A binder for this site must cover a surface of aromatic and aliphatic side chains while finding partners for the carboxylates and hydroxyls scattered around it, since polar groups are costly to bury unpaired. The target is an AraC effector-binding domain-containing protein from Eubacteriales, possibly a single domain of it.

Target sequence: MEIKLVNRDEITIGGNVVETSLDTCEKDLNELWNNFRYKSFDTVNLESNNGLYGLMWYTQDHRYCYLLGKEIRAKGENLDSLIIKKVPAARYAVVSVPKDMSIVQAWTLFFENVLPKNGYIPDSEHGLYFEYYDNEGYKTCELWTPVIEKKC

The starting design is a helical minibinder of 92 residues: MKKGKTKKEIVREAARRLDQVFSEFPDDPEKKYEKIEEVIDELGEDLGLEDEIEKELIKRLKKSLERFKENGTSEMPFFFLLLRFLLIRLLR

Computed backbone of the complex, before any changes:
């Protein structure tokens, strides 16, 4: 996987969230994706860049959160059913998931090999980890990790 | 292999123990790392390490833990994410 470095402005994502755990995450995420089929996003989520975001973060009370959603670009009219999460402006390392690699294998390779080999470490303090799926049937996936350079 | 338990039960028990460690030591990162290491070691013992794939995955878990110990507690969300992915691979 080749690394791409991107400085990106803050973006606002609206979607559905689950709080989960190491024990239950596979079940909880499957349910989240299934429920996504039955809920429509606000029409403001149909702006340019209609890709699907999977945001990941860890709360102060030690709960793992995953939000599945789309970018909100226009001032929202009816967002009452959505959870709103901002992705901070930050420097991100980005990789494309190869077609023959599972997303689990891709995240593993990204964290264990690609980041350290290129001299980067995660910077979760200034950004969020996320998956990005294209707007053409979610055929391609990118992995996004906030980074800083390792000082050595 | 631990007596009377399936591989899936062994891995899920380890996941539950890790979830507990993450919630029980919010202000003591050294204790968190120590307890995480204990769970990973016991997971390896309970699996019996006869399977080369399982052996490699346990080795990667331990290597990842050592890297996060060097980089400090600000990387705990990143470590959680990596644990999730490696544990999923053990279940398959």
């Amino acid at each position: 996987m080749e690394i791409k470095l991107v400085n990106r402005d803050e973006i606002t994502i609206g979607g559905n969230v689950v709080e989960t755990s190491l024990d239950t995450c596979e079940k909880d995420l499957n349910e989240l994706w299934n429920n996504f089929r039955y809920k429509s996003f606000d029409t403001v989520n149909l702006e340019s860049n209609n890709g699907l975001y999977g945001l990941m973060w860890y709360t102060q009370d030690h709960r793992y959160c995953y939000l599945l959603g789309k970018e909100i670009r226009a001032k929202g009219e009816n967002l009452d059913s959505l959870i709103i999460k901002k992705v901070p402006a930050a420097r991100y390392a980005v990789v494309s998931v190869p077609k023959d690699m599972s997303i689990v294998q891709a995240w593993t390779l990204f964290f264990e090999n690609v980041l350290p080999k290129n001299g980067y470490i995660p910077d979760s303090e200034h950004g969020l980890y996320f998956e990005y799926y294209d707007n053409e049937g979610y055929k391609t996936c990118e992995l996004w990790t906030p980074v800083i350079e390792k000082k050595c | 292999m631990k007596k009377g338990k399936t591989k899936k039960e062994i891995v899920r028990e380890a996941a539950r123990r890790l979830d507990q460690v993450f919630s029980e030591f919010p202000d003591d990162p050294e204790k968190k790392y120590e307890k995480i290491e204990e769970v990973i070691d016991e997971l390896g013992e309970d699996l019996g390490l006869e399977d080369e794939i399982e052996k490699e995955l346990i080795k990667r878990l331990k290597k990842s833990l050592e890297r996060f110990k060097e980089n400090g507690t600000s990387e705990m969300p990143f470590f959680f994410l990596l644990l999730r992915f490696l544990l999923i691979r053990l279940l398959r």

Binder helix 4 lies across the target's nonpolar surface, helix 1 meets the target loop from S21 to D23, and helix 3 approaches target F111 and E112. All structures and effects on binding described here are computed rather than measured. Each mutant is built from, and compared with, the best design so far.

## Mutant 1: M76L

Binder M76, in helix 4, only grazes target Y58. If M76L is made, binding is likely to be poorer, so the starting design stays. The mutant has no reliable modelled pose, and the loss from so conservative a substitution is unexplained.

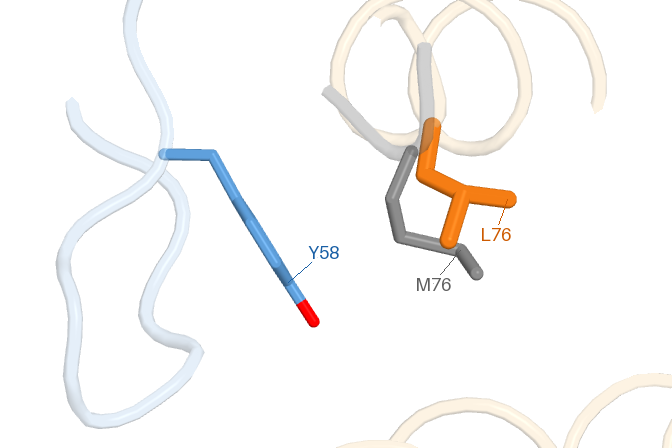
M76L laid onto the earlier design's pose near target Y58, with the old side chain gray, the new one orange and target residues blue. These views use one predicted model apiece and draw its polar contacts as dashes; the discussion ignores those that don't recur across predictions.

## Mutant 2: P26L, R67Y and P77S

Binder loop residue P26 rests against target H62, R67 in helix 3 hydrogen-bonds to the backbone of target F111, and P77 in helix 4 contacts target Y58. The overall prediction for P26L, R67Y and P77S is poorer binding, and none is kept. The complex cannot be modelled with confidence. Loss of the arginine's hydrogen bond may contribute, but the three effects are inseparable.

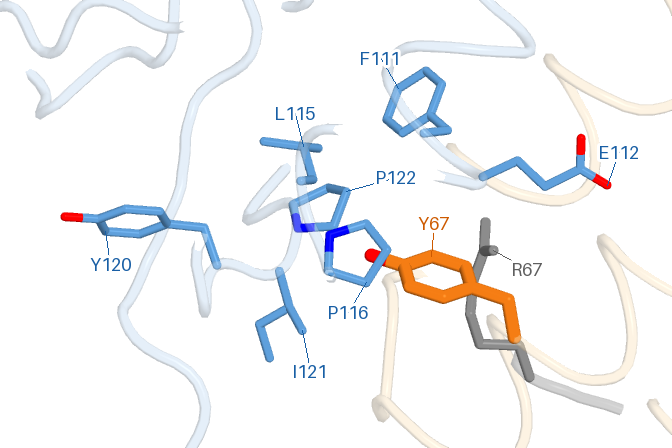
R67Y among target residues including F111, E112, L115 and P122.

## Mutant 3: F85S

The substitution F85S removes a helix 4 ring that lies against target V104 and W107. The predicted hold on the target is about the same, and the starting design remains. Serine just brushes target V104, and binder R84 loses its packing against target Y64. The ring therefore appears dispensable.

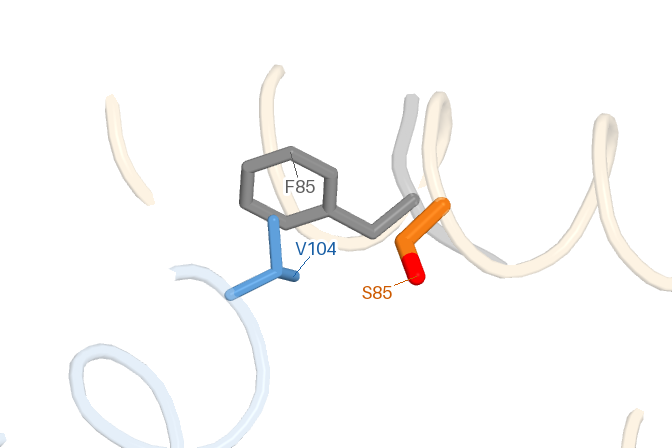
F85S beside target V104, with the old binder laid onto the new pose.

## Mutant 4: A15V and R84L

Binder A15, in helix 1, sits against target L22 and D23. In helix 4, R84 contacts target C25 and Y64, hydrogen-bonding to the latter. A15V with R84L is computed to be unfavorable for binding and is dropped. No dependable pose emerges. Valine may crowd the target loop, and leucine cannot supply arginine's hydrogen bond, but neither substitution is tested alone.

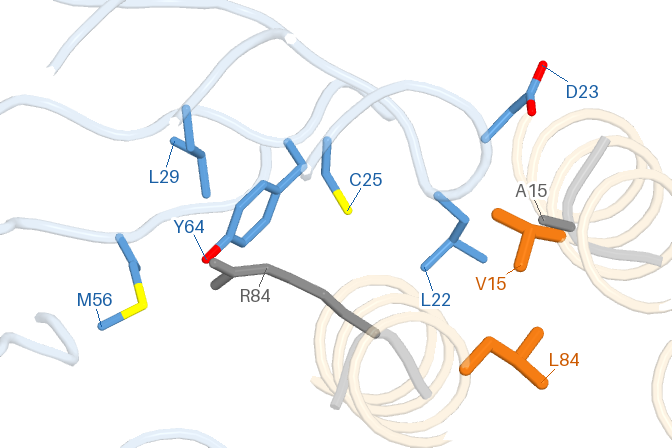
R84L and A15V laid onto the earlier design's pose, near target L22, D23, C25 and Y64.

## Mutant 5: F22M, M76L and F85S

Binder F22, in helix 1, touches target L22 and Y58. Binder M76 skims target Y58, and binder F85 covers target V104 and W107. If F22M, M76L and F85S are made together, binding is likely to be far better, and this mutant becomes the best design so far.

Binder M22 and L76 both lie against target Y58, while S85 hydrogen-bonds to target T108. Elsewhere in helix 4, R84 gains a salt bridge to target E26, I88 contacts that same glutamate, and P77 reaches target Y129, although L81 and R84 no longer pack against target Y64. Since M76L alone is unfavorable and F85S alone neutral, the substitutions may cooperate to let helix 4 settle differently. F22M is not tested separately, so its share is unknown.

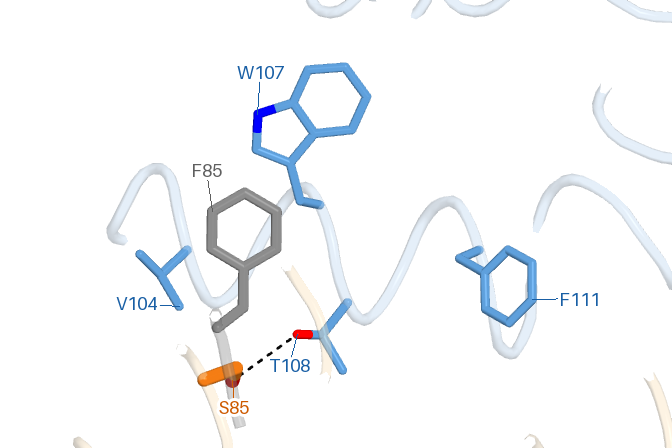
F85S with target V104, W107, T108 and F111.

## Mutant 6: S23H, R67H and L83V

Binder S23, in helix 1, lightly touches target H62. Binder R67 bonds to the backbone of target F111, and L83 in helix 4 leans on target L22. Taken together, S23H, R67H and L83V give far poorer predicted binding and are rejected. The binder's placement is uncertain. Histidine and valine are shorter than the arginine and leucine they replace and may fall short of their partners.

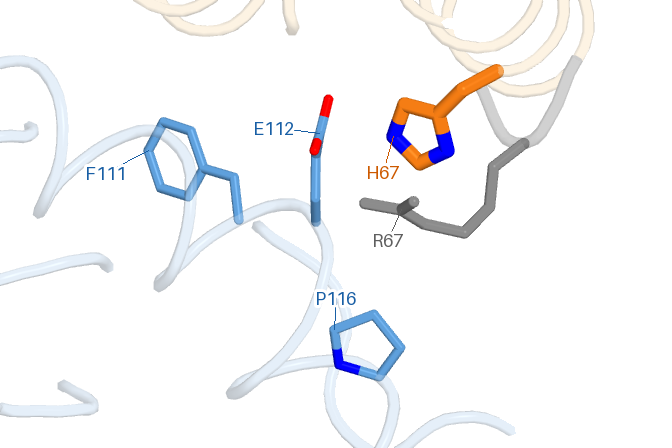
R67H with target F111, E112 and P116.

## Mutant 7: R60K, F68R and L87V

In helix 3, R60 forms a salt bridge with target E112 and F68 grazes target F111, while L87 in helix 4 contacts target L22. With R60K, F68R and L87V, the modelled hold is looser, and the substitutions are not retained.

Binder R68 bonds to the backbone of target F111, binder R67 and R68 both pair with target E112, and binder R12 gains a bond to the backbone of target D23. However, binder K60 has no stable partner and V87 scarcely reaches target L22. The new polar contacts, which compete with water, apparently fail to repay these losses.

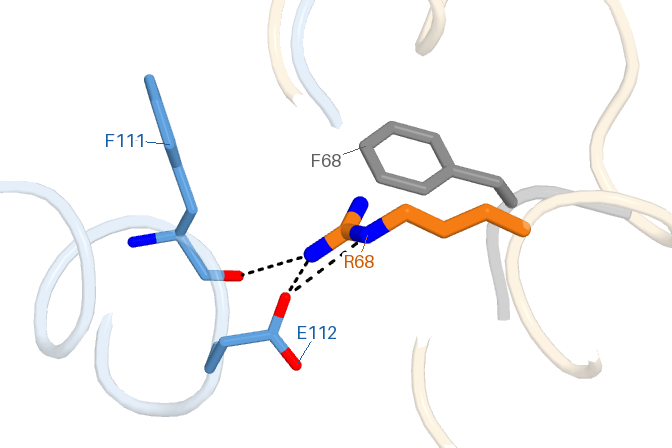
F68R with target F111 and E112.

## Mutant 8: P77V

Binder P77, near the start of helix 4, touches target Y58 and Y129. The computed effect of P77V on binding is favorable, making this the best design so far. Valine contacts target M56, W57, Y64 and Y129, which suggests that its branched, nonpolar side chain fills this largely aromatic patch better than the proline ring.

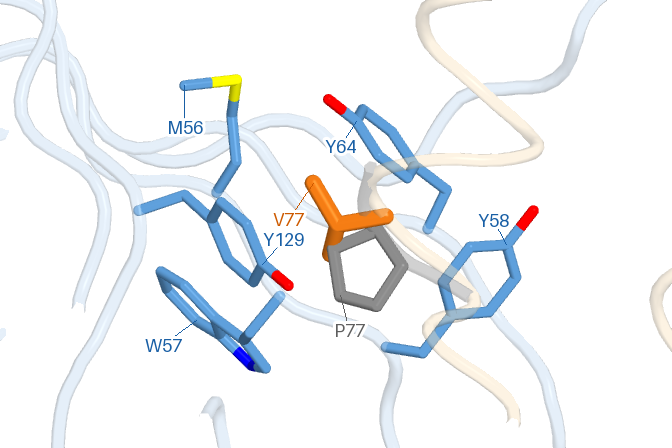
P77V with target M56, W57, Y58, Y64 and Y129.

## Mutant 9: E75D and S85V

Binder E75, in the loop before helix 4, lies against target P122 and hydrogen-bonds to target S124 and Y129. Binder S85 bonds to target T108. If E75D and S85V are made, binding is likely to be poorer, so the pair is set aside.

Binder D75 keeps both hydrogen bonds, whereas V85 makes only nonpolar contact with target V104 and T108. Binder V77 gains target Y58, but binder F78 loses target P122, Y129 and T145. The missing hydroxyl and reduced F78 packing are both plausible causes.

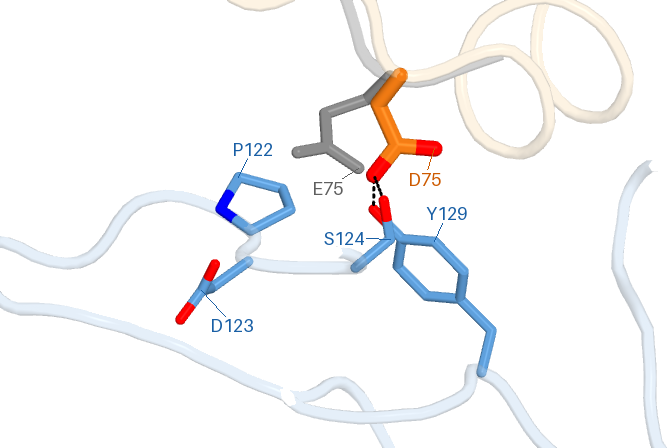
E75D with target P122, D123, S124 and Y129.

## Mutant 10: S85V

S85V alone removes the binder hydroxyl that bonds to target T108. The result is far poorer predicted binding, with no trustworthy pose, and serine stays. Lost polarity may not be the whole reason, because phenylalanine and serine are comparable in the starting design. The hydrogen bond may matter in the present arrangement, or valine's branching near the backbone may fit badly here.

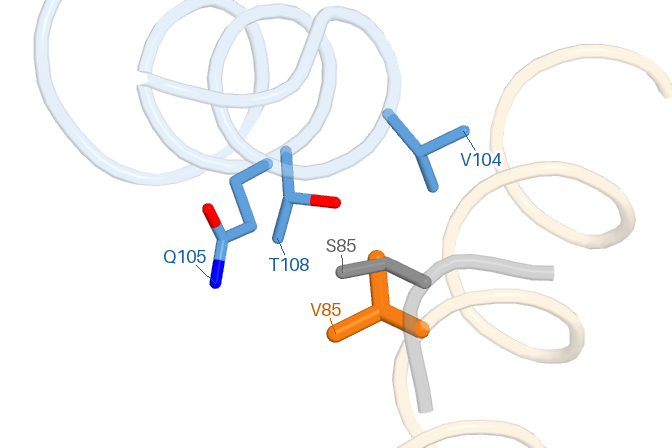
S85V with target V104, Q105 and T108.

## Mutant 11: R67L and I88H

Binder R67 bonds to the backbone of target F111 and E112, and I88 in helix 4 contacts target E26 and V104. Under R67L and I88H, the expected hold is far looser, and neither is kept. Binder L67 makes no lasting contact, and H88 hardly meets target E26. The pose shifts, with binder F78, F80 and L82 losing target T145, C25 and F111, respectively. One or both original residues probably help to position helix 4.

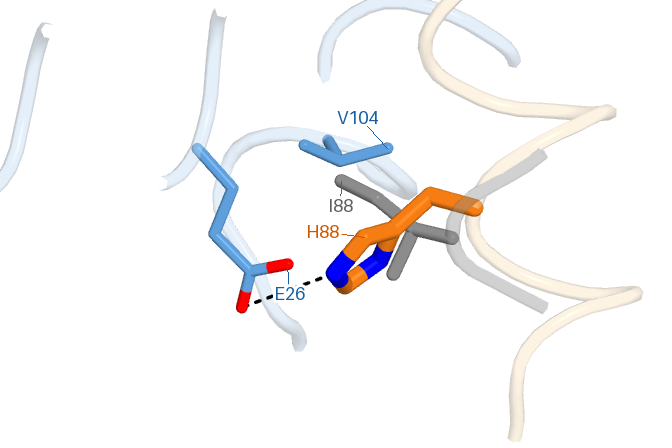
I88H with target E26 and V104.

## Mutant 12: D19N, L76Y and L83D

Binder D19, in helix 1, contacts target S21 and L22 and hydrogen-bonds to the backbone of target L22 and D23. Binder L76 and L83 touch target Y58 and L22, respectively. D19N, L76Y and L83D are together predicted to be strongly unfavorable and are discarded. No convincing complex results. Placing a carboxylate against a target leucine may be costly, though either other substitution could contribute.

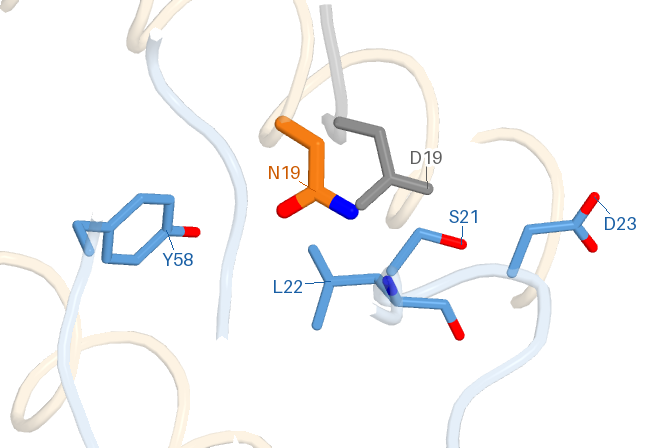
D19N laid onto the earlier design's pose, with target S21, L22, D23 and Y58.

## Mutant 13: D19N, F68T and R84Y

Binder D19 bonds to the backbone of target L22 and D23, and binder F68 now rests on target F111 and P122. Binder R84 touches target C25 and V104 while pairing with target E26. If D19N, F68T and R84Y are made, binding is likely to be far poorer, and the best design so far stands. The pose is unresolved, but removing a salt bridge, an aromatic contact and a charged hydrogen-bond acceptor could weaken three separate regions.

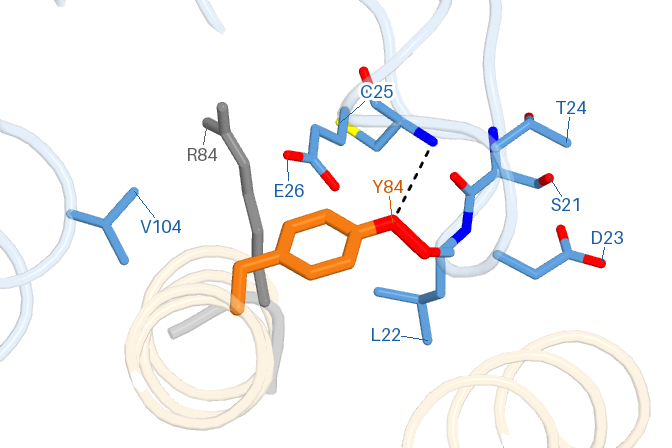
R84Y among target residues including C25, E26 and V104.

## Mutant 14: L18Q, D19E and L82I

In helix 1, L18 contacts target L22 and D19 engages the backbone of the same loop. In helix 4, L82 lies on target T108 and F111. The net prediction for L18Q, D19E and L82I is far poorer binding, and all are dropped. Without a reliable pose the cause is uncertain: glutamine adds polarity, glutamate may overshoot the backbone amides, and isoleucine changes the packing shape.

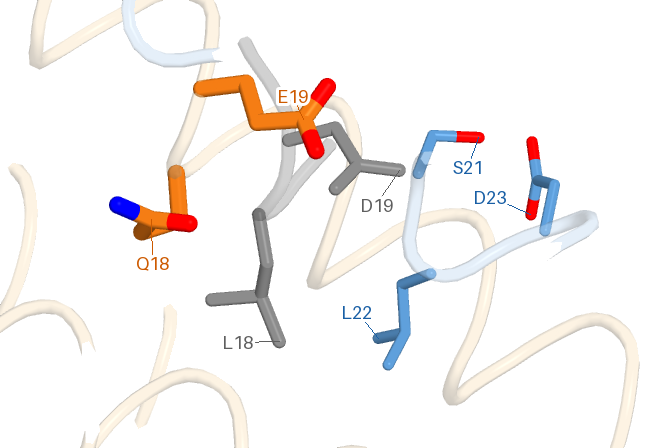
D19E and L18Q with target S21, L22 and D23.

## Mutant 15: A15R

A15R puts a long, charged side chain where a binder methyl group meets target L22 and D23. The predicted hold is far looser, so alanine remains. Although arginine could in principle pair with target D23, no well-defined complex is obtained. The position probably lacks room, which is also consistent with the mutant containing A15V.

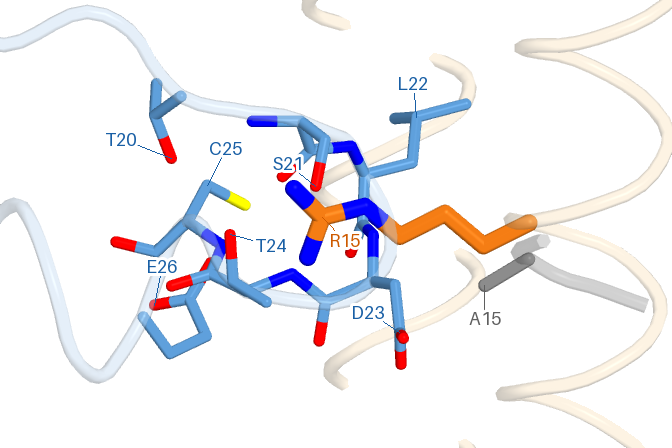
A15R laid onto the earlier design's pose, beside target residues T20 to E26.

## Mutant 16: P26A and E75D

Both positions lie in binder loops: P26 contacts target H62, while E75 touches target P122 and bonds to target S124 and Y129. P26A with E75D is computed to be favorable for binding and becomes the best design so far.

Binder A26 retains target H62, and D75 keeps both hydrogen bonds while packing against target Y129. Binder F68, V77 and S85 gain contact with target E112, Y58 and V104, respectively, although binder F78 loses target Y129 and T145. The shorter carboxylate may draw its loop closer, and alanine may relax the other loop. E75D appears to soften the cost of S85V when mutants 9 and 10 are compared, but the gain here belongs to the pair.

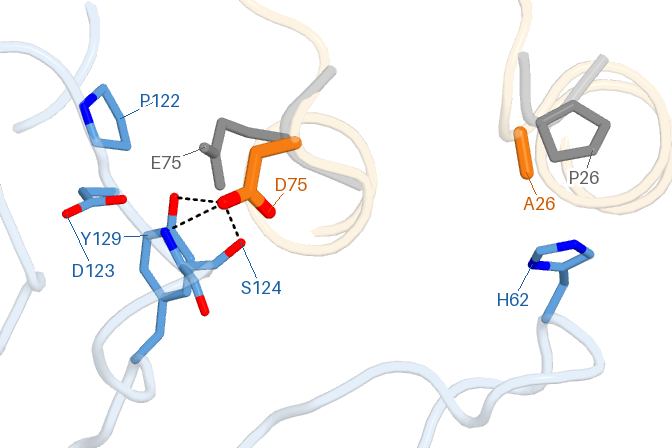
E75D and P26A with target H62, P122, S124 and Y129.

## Mutant 17: L81R

Binder L81, in helix 4, sits among target M56, W107 and F111. If L81R is made, binding is likely to be poorer, and leucine is retained. Arginine keeps target M56 and W107 and forms a salt bridge with target E131, but gives up target F111. Binder L82 also loses target T108, and binder R84 and S85 stop packing against target V104. The ion pair probably cannot offset burying a charge and disturbing its neighbors.

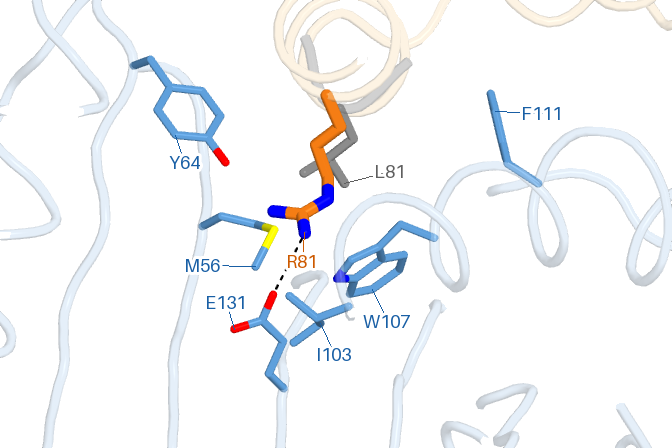
L81R among target residues including M56, W107, F111 and E131.

The best design overall is mutant 16, which carries F22M, P26A, E75D, M76L, P77V and F85S. It is predicted to bind far better than the starting design, and its interface is modelled with confidence.

Final sequence: MKKGKTKKEIVREAARRLDQVMSEFADDPEKKYEKIEEVIDELGEDLGLEDEIEKELIKRLKKSLERFKENGTSDLVFFFLLLRSLLIRLLR

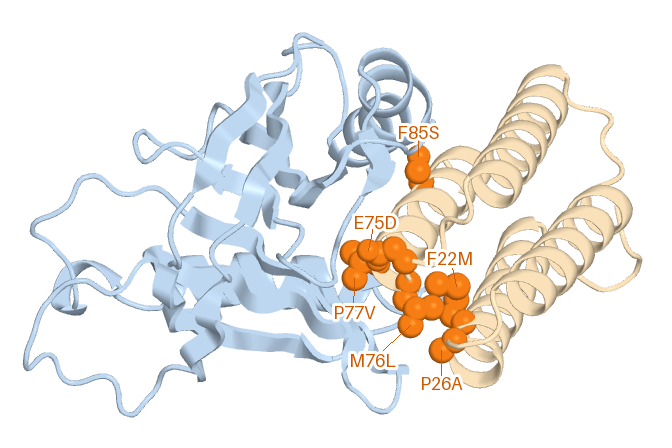
The whole final complex, with the target pale blue, the binder pale orange and side chains that differ from the start as orange spheres.

The predictions favor a largely nonpolar face on binder helix 4. L76 meets target Y58, V77 fills the patch around target M56 and Y129, F78, L81 and L82 surround target F111, and F80, L83 and L87 cover target L22. Around this core they favor well-placed polar binder residues: D75 at target S124 and Y129, a small hydroxyl at position 85 for target T108, and R84 opposite target E26. On the flanking helices they favor keeping a small A15 and the D19 carboxylate against the target loop at L22 and D23, with R60 and R67 reaching target E112. Much of this evidence comes from combined substitutions, and a substitution's effect can depend on its companions. The predictions disfavor bulk at binder position 15, valine at 85, arginine within the core at 81, and trading established packing for extra salt bridges.